The target was pyridoxamine 5'-phosphate oxidase from Euzebya.

Target sequence: MTLATVDREGRPAARTVLLRRIKNGRLYFYTSYGSRKARHLDDNANVALLFRWANPARQVEVLGSAVRATAAESDAYFASRPRGSQLGAHASPQSAPIESRRVLDERLAEIEAMVGTGEVPRPEGWGGYVVTPRRFEFWQGRDDRLHDRFVYEFERGAWRISRLAP

Starting minibinder sequence: MDEQKELAIEFFKDFLKDEDFKDPEDLAQLFLLLLLVNDDKEFFEELISIVKEKSNKEFLKNFKKFLKEEYPDLFDEEFEEFFDD

Folding the sequences together gives this model.
Amino acid sequence: MTLATVDREGRPAARTVLLRRIKNGRLYFYTSYGSRKARHLDDNANVALLFRWANPARQVEVLGSAVRATAAESDAYFASRPRGSQLGAHASPQSAPIESRRVLDERLAEIEAMVGTGEVPRPEGWGGYVVTPRRFEFWQGRDDRLHDRFVYEFERGAWRISRLAP
Amino acid sequence: MDEQKELAIEFFKDFLKDEDFKDPEDLAQLFLLLLLVNDDKEFFEELISIVKEKSNKEFLKNFKKFLKEEYPDLFDEEFEEFFDD
């Protein structure tokens, strides 16, 4: 999915993230807390998510807010990941400059030597964000250009659907 | 009964295409997004019935397996029963 965030000055940015969990009607993704997306979210919780399919042409837009997941939630998810993914989270300083791929390989070897066969702890600077959705728009392309648009809005504890004019 | 429910049923029946039943992993994401906006048990049963109708036992097995592995928080005893033949 594409995650759109805004900086403190209201300037937008977007990038791909992976939907990792759905729990209690909320969507989770995990990232470095030092990343640009995380710095944006610390100042402005407003987000858009975009899911897109090419064939047939469809998209889903989600509007909502994102806050950091709890440490317990982030620890639980990290512990569920394959060991190689856990080690990679320690080795990569996401969005920070590195000199070469060799730096990543060296860091990975250092982490492996340090933890041995033991549990890999979650890096303090890595964790989850929880998106609370308030609006979904389902868009479907049609050959006649009269695209179907259906909107769900969260109102008084329930989702309400409506059809929009193209 | 409910205009909202009728509109939701019309929507999801038109939104799901035959192409979606070729890859269980691709269908899973669409399915999850539809579930987020429709928490009615009856609506969920209709969704599962469509998957059963438009697919086969092998597809349904792989689809259930993917949801269980990637989104385990959705699976409890009640949820799993909807996948029974």
């Amino acid at each position: 999915m594409t995650l759109a965030t805004v900086d403190r000055e209201g300037r937008p940015a977007a990038r791909t993230v992976l939907l990792r969990r759905i729990k209690n009607g909320r969507l989770y993704f995990y990232t470095s807390y030092g990343s640009r997306k995380a710095r944006h979210l610390d100042d402005n919780a407003n987000v858009a998510l975009l899911f897109r399919w090419a064939n047939p042409a469809r998209q889903v837009e989600v509007l909502g807010s994102a806050v950091r997941a709890t440490a317990a939630e982030s620890d639980a998810y990290f512990a569920s990941r394959p060991r190689g993914s856990q080690l990679g989270a320690h080795a990569s300083p996401q969005s920070a400059p590195i000199e070469s791929r060799r730096v990543l390989d060296e860091r990975l070897a250092e982490i492996e030597a340090m933890v041995g066969t033991g549990e890999v702890p979650r890096p303090e600077g890595w964790g989850g964000y929880v998106v609370t959705p308030r609006r979904f728009e389902f868009w479907q392309g049609r050959d006649d250009r009269l695209h179907d648009r259906f909107v769900y809005e969260f109102e008084r504890g329930a989702w309400r659907i409506s059809r929009l004019a193209p | 009964m409910d205009e909202q429910k009728e509109l939701a049923i019309e929507f999801f029946k038109d939104f799901l295409k035959d192409e979606d039943f070729k890859d269980p992993e691709d269908l899973a994401q669409l399915f999850l997004l539809l579930l987020l906006v429709n928490d009615d048990k009856e609506f969920f049963e209709e969704l599962i019935s469509i998957v059963k109708e438009k697919s086969n036992k092998e597809f349904l097995k792989n689809f259930k397996k993917f949801l269980k592995e990637e989104y385990p928080d959705l699976f409890d005893e009640e949820f799993e029963e909807f996948f029974d033949d």

All structures and binding outcomes described here were computed, and none was checked by experiment.

The first mutant, D73E, left predicted affinity essentially unchanged. In the starting design, this binder loop aspartate formed a salt bridge with target R21 and lay against K23. The longer glutamate kept the charge but made no lasting contact, which suggested that the salt bridge was dispensable. The starting design remained the template, the best design so far, on which each new mutant was built.

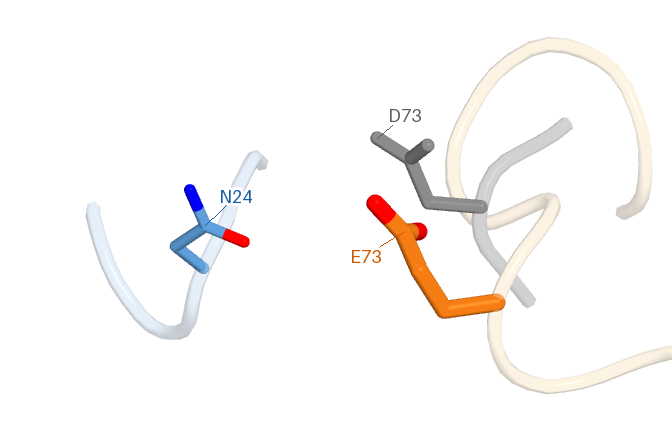
D73E near target N24, with the old binder superimposed on the new pose, the old side chain in gray, the new one in orange and target residues in blue. The close-ups each come from a single predicted structure, whose polar contacts are dashed; the text counts only contacts that most of the models share.

F15A+L32T+L34M was predicted to bind about as well as the template. In binder helix 1, F15 had rested against target R58, F138 and Q140, whereas alanine reached only R58. In helix 2, T32 and M34 preserved the contacts with target I22 and F138, respectively. The binder shifted, bringing its A8 against target F150 and its D26 against W53, and these new contacts may have offset the missing ring. The changes were not kept.

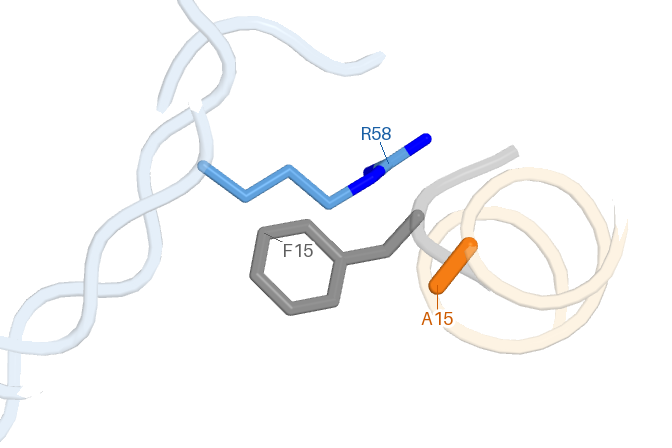
F15A beside target R58, with the old binder superimposed on the new pose.

L36K+E70S caused a large predicted loss, and the mutant could not be placed reliably on the target. Binder L36, in helix 2, had occupied a hydrophobic patch formed by target I22, G25, L27 and F136, while its backbone hydrogen-bonded to W159. Binder E70, in helix 4, had only grazed target R20. Burying a charge among nonpolar groups is costly, so lysine was the likelier cause, although it was not tested alone.

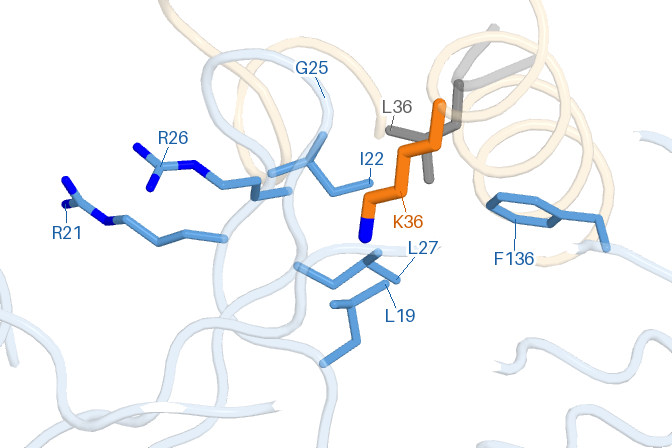
L36K, superimposed on the template's pose, among target residues including I22, G25, L27 and F136.

With L7P, predicted affinity rose. Leucine, near the start of binder helix 1, had touched target F150, I161 and S162; proline met F150, I161 and R163. Nearby, binder Q4 exchanged its hydrogen bond to the target I161 backbone for bonds with Y152 and the W159 backbone. Proline disrupts the middle of a helix but is better tolerated near its beginning, where the compact ring may have let this end settle differently against the target's strands. This mutant became the template.

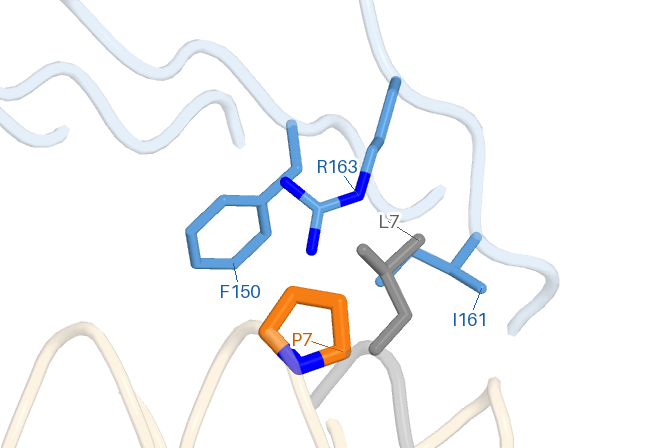
L7P with target F150, I161 and R163, the old binder superimposed on the new pose.

D73E+L74V made no appreciable difference to predicted binding. In the new template, binder D73 only brushed target K23, and glutamate restored a salt bridge to R21. Neither leucine nor valine at the neighboring loop position engaged the target consistently. Exposed salt bridges compete with water, which may explain why regaining one brought no benefit. The template was retained.

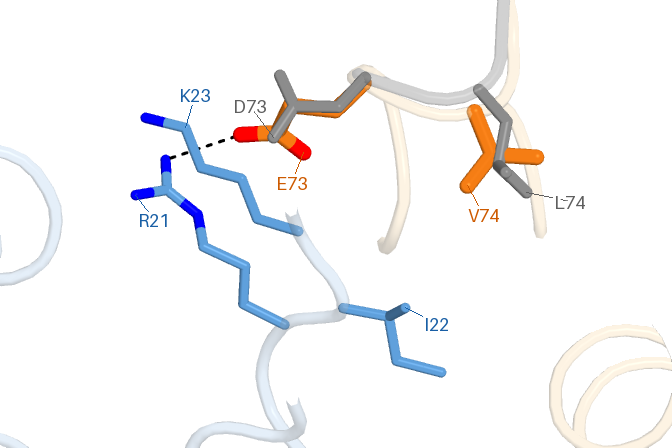
D73E+L74V alongside target R21, I22 and K23.

K5Y+D18N was predicted to bind worse and was discarded. Position 5 in binder helix 1 only skimmed target Y152 with either side chain, while loop residue N18 gained a contact with target P56. However, binder Q4 lost its hydrogen bonds to target Y152 and W159, and P7 lost touch with I161. This loosening of the helix end may have outweighed the new contacts, but it could not be assigned to either change.

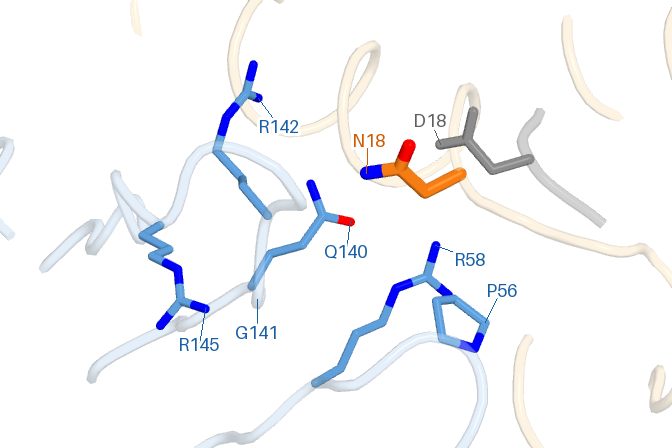
D18N near target P56, R58, Q140, R142 and R145.

D73E alone, now on the P7 template, again left predicted affinity level. The binder's glutamate made only glancing contact with target R21, I22 and K23, little more than aspartate had. The length of this acidic side chain appeared to matter little, and D73 stayed.

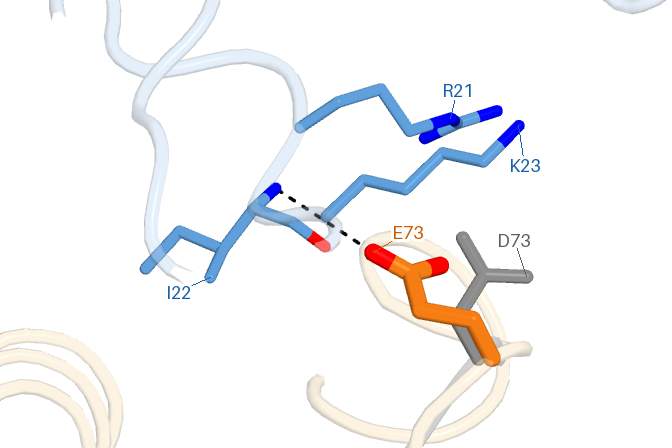
D73E next to target R21, I22 and K23.

F21N+D26S+Y71F gave neither a predicted gain nor a loss. Binder loop residue N21 came within marginal reach of target A54 and N55, and S26 in helix 2 made weaker contact with target W53 than aspartate had. Removing the hydroxyl from binder loop residue Y71 moved its contacts from target R21 and I22 to L19, R20 and R21. Either these effects were small or they cancelled, and none of the changes was adopted.

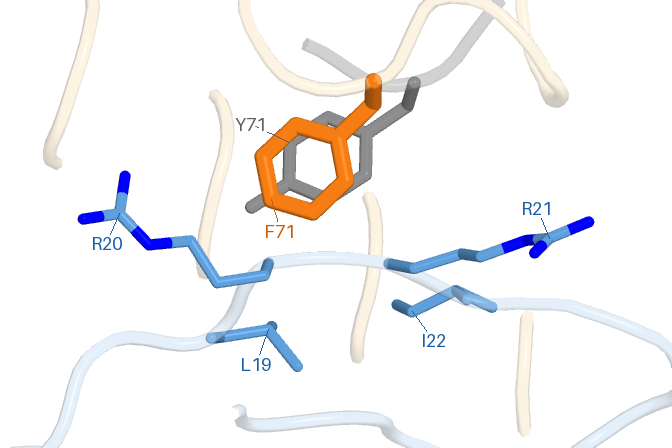
Y71F with target L19, R20, R21 and I22.

Q29E+L36I+Y71F produced a predicted gain. Position 29 in binder helix 2 remained at the fringe of target F51 and W53. I36 preserved leucine's contacts with target I22, G25, L27 and F136, as well as the backbone bond to W159, and binder L33 gained a contact with F136. F71 again lay along target L19, R20 and R21. Unlike lysine, isoleucine kept position 36 nonpolar, and its different branching may have improved the local fit. No change could be credited individually, and all three entered the template.

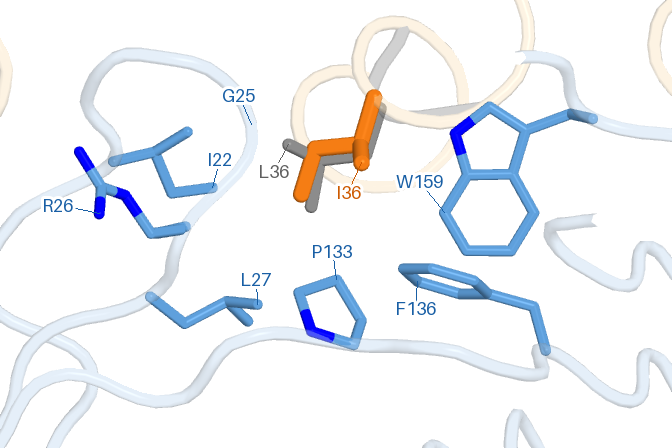
L36I among target residues including I22, G25, L27, F136 and W159.

F44Y+L74V was also expected to enhance affinity. Position 44 in binder helix 3 stayed off the interface with either ring. V74 now rested against target I22, which leucine had not consistently reached, and binder D18 gained a contact with target P56. The valine plausibly extended the hydrophobic cover over I22. Yet it had brought neither that contact nor a gain when paired with D73E, so any benefit probably depended on its surroundings, and an indirect effect of Y44 remained possible. Both changes were carried forward.

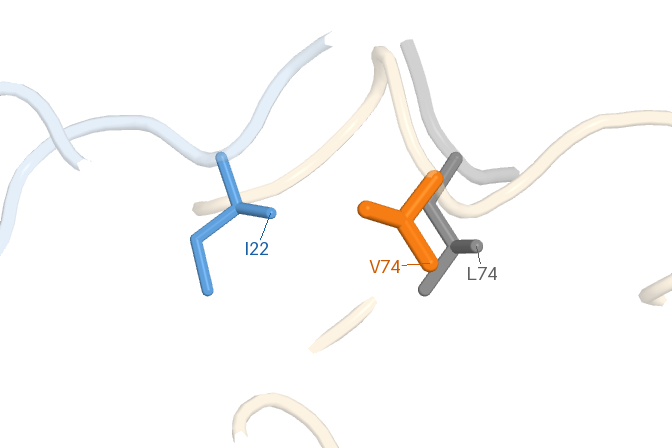
L74V beside target I22.

Predicted affinity held steady with F82L. This position in binder helix 5 made no lasting contact with the target before or after, and one hydrophobic side chain apparently served as well as the other. The template kept F82.

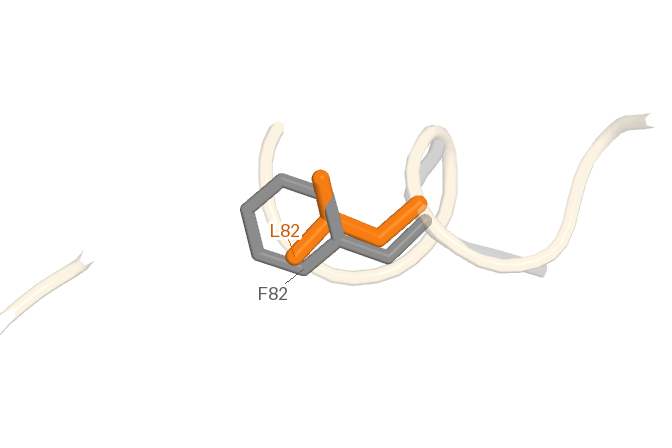
F82L, with no target residue close enough to be shown.

With K64E+K65E, predicted affinity fell. Both positions lay in binder helix 4 and neither engaged the target as lysine or glutamate, so the contacts did not explain the loss. Reversing two adjacent charges could have disturbed the electrostatic balance of an already acidic binder. The lysines were retained.

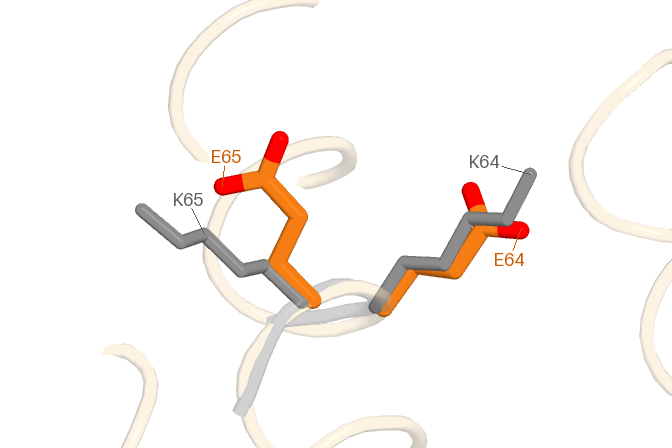
K64E+K65E, with no target residue within the range shown.

Q4S+D73E was expected to reduce affinity. Binder Q4 had lain against target Y152 and I161 and hydrogen-bonded to the W159 backbone. Serine preserved only the backbone-mediated bond to Y152, presumably being too short for the rest. Binder E73 maintained the salt bridge that D73 made with target R21 in this template. Since D73E had been neutral on earlier templates, shortening Q4 was the more probable cause. Neither change was kept.

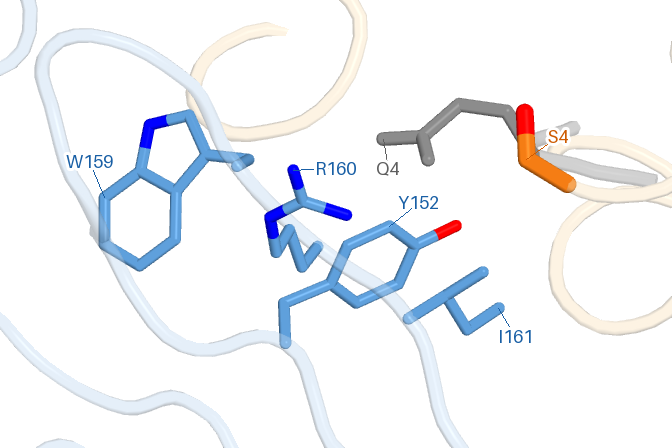
Q4S with target Y152, W159, R160 and I161.

E10D+F11I+E29R likewise gave a predicted loss. In binder helix 1, the shorter D10 no longer formed a salt bridge with target R163. F11 had spanned target R58, F138, W139, Q140 and F150, but isoleucine reached only F150. Binder R29 merely grazed target W53. The binder shifted, its E6 taking over the bridge to R163 and its Q4 losing the bonds to target Y152 and W159. Removal of the broad aromatic ring was a plausible cause, though its effect was not isolated. The template stood.

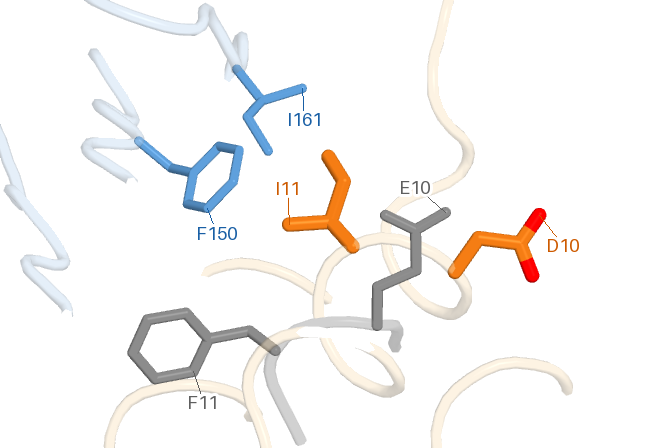
F11I and E10D near target F150 and I161, with the old binder superimposed on the new pose.

D26A+E29A+V74R was predicted to bind far worse and was rejected. Binder A26 still touched target W53, A29 lost an already marginal contact, and R74 gave up valine's contact with target I22. Elsewhere, binder Q4, F11 and F71 lost packing against target Y152, R58 and L19, respectively. Removing two acids and adding an arginine may have been unfavorable opposite a surface bearing R20, R21, K23 and R58, but the individual contributions remained unresolved.

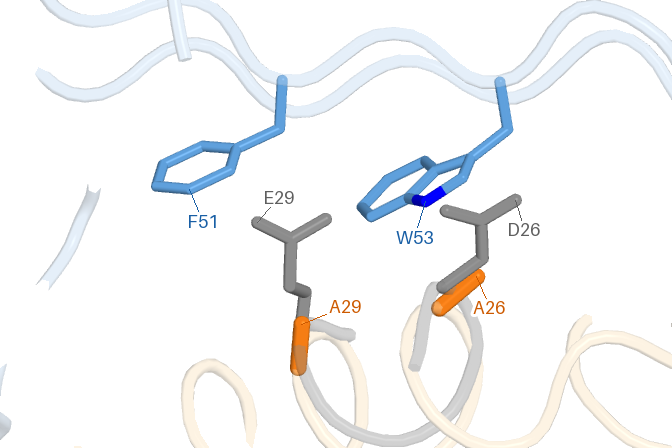
D26A and E29A near target F51 and W53.

N38V had no clear effect on predicted affinity. Asparagine, in the loop after binder helix 2, had hydrogen-bonded to target Y152, whereas valine only brushed that ring. The bond therefore appeared to contribute little, and the template was left as it was.

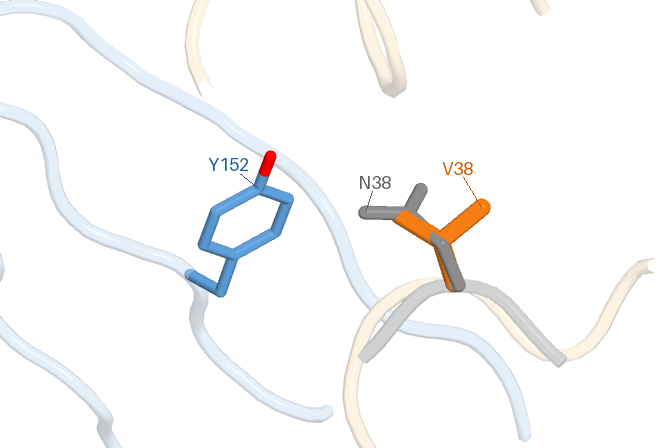
N38V beside target Y152.

The best design thus carried L7P+Q29E+L36I+Y71F+F44Y+L74V. It was predicted to bind far better than the starting design, and its interface was modelled with confidence.

Final minibinder sequence: MDEQKEPAIEFFKDFLKDEDFKDPEDLAELFLLLLIVNDDKEFYEELISIVKEKSNKEFLKNFKKFLKEEFPDVFDEEFEEFFDD

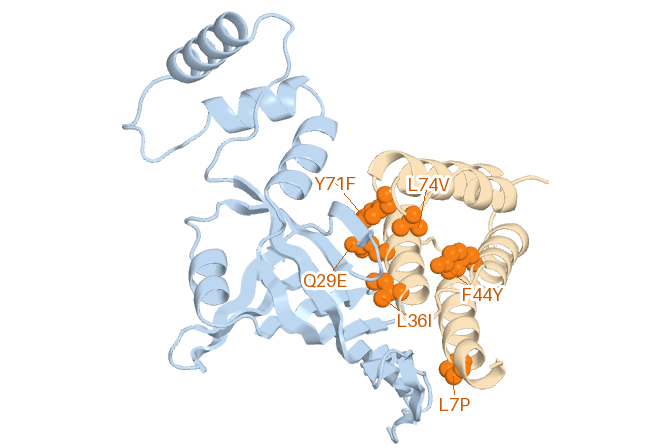
The whole final complex, with the target in pale blue, the binder in pale orange and side chains that differed from the start as orange spheres.

Overall, the predictions favored a binder that covered the target's exposed hydrophobic strands with nonpolar side chains. Helix 2 supplied L30, L32, L33, L34, I36 and V37, with a branched aliphatic residue at position 36 facing target I22, L27 and F136. In helix 1, the favored combination was a glutamine at position 4 long enough to reach the target W159 backbone, a compact proline at 7 against F150 and I161, and an aromatic ring at 11 over F138 and F150. Binder F71 and V74 extended the interface across target L19 to I22, although their separate contributions were uncertain.

Polar contacts at binder positions 38 and 73 appeared negotiable, as did the ring at 15. The predictions argued against mutants that put a charge at 36, shortened the side chains at 4 or at 10 and 11, or combined arginine at 74 with loss of the acids at 26 and 29. They also disfavored K5Y+D18N and reversal of the lysines at 64 and 65, showing that positions with little or no target contact could not be assumed free to vary.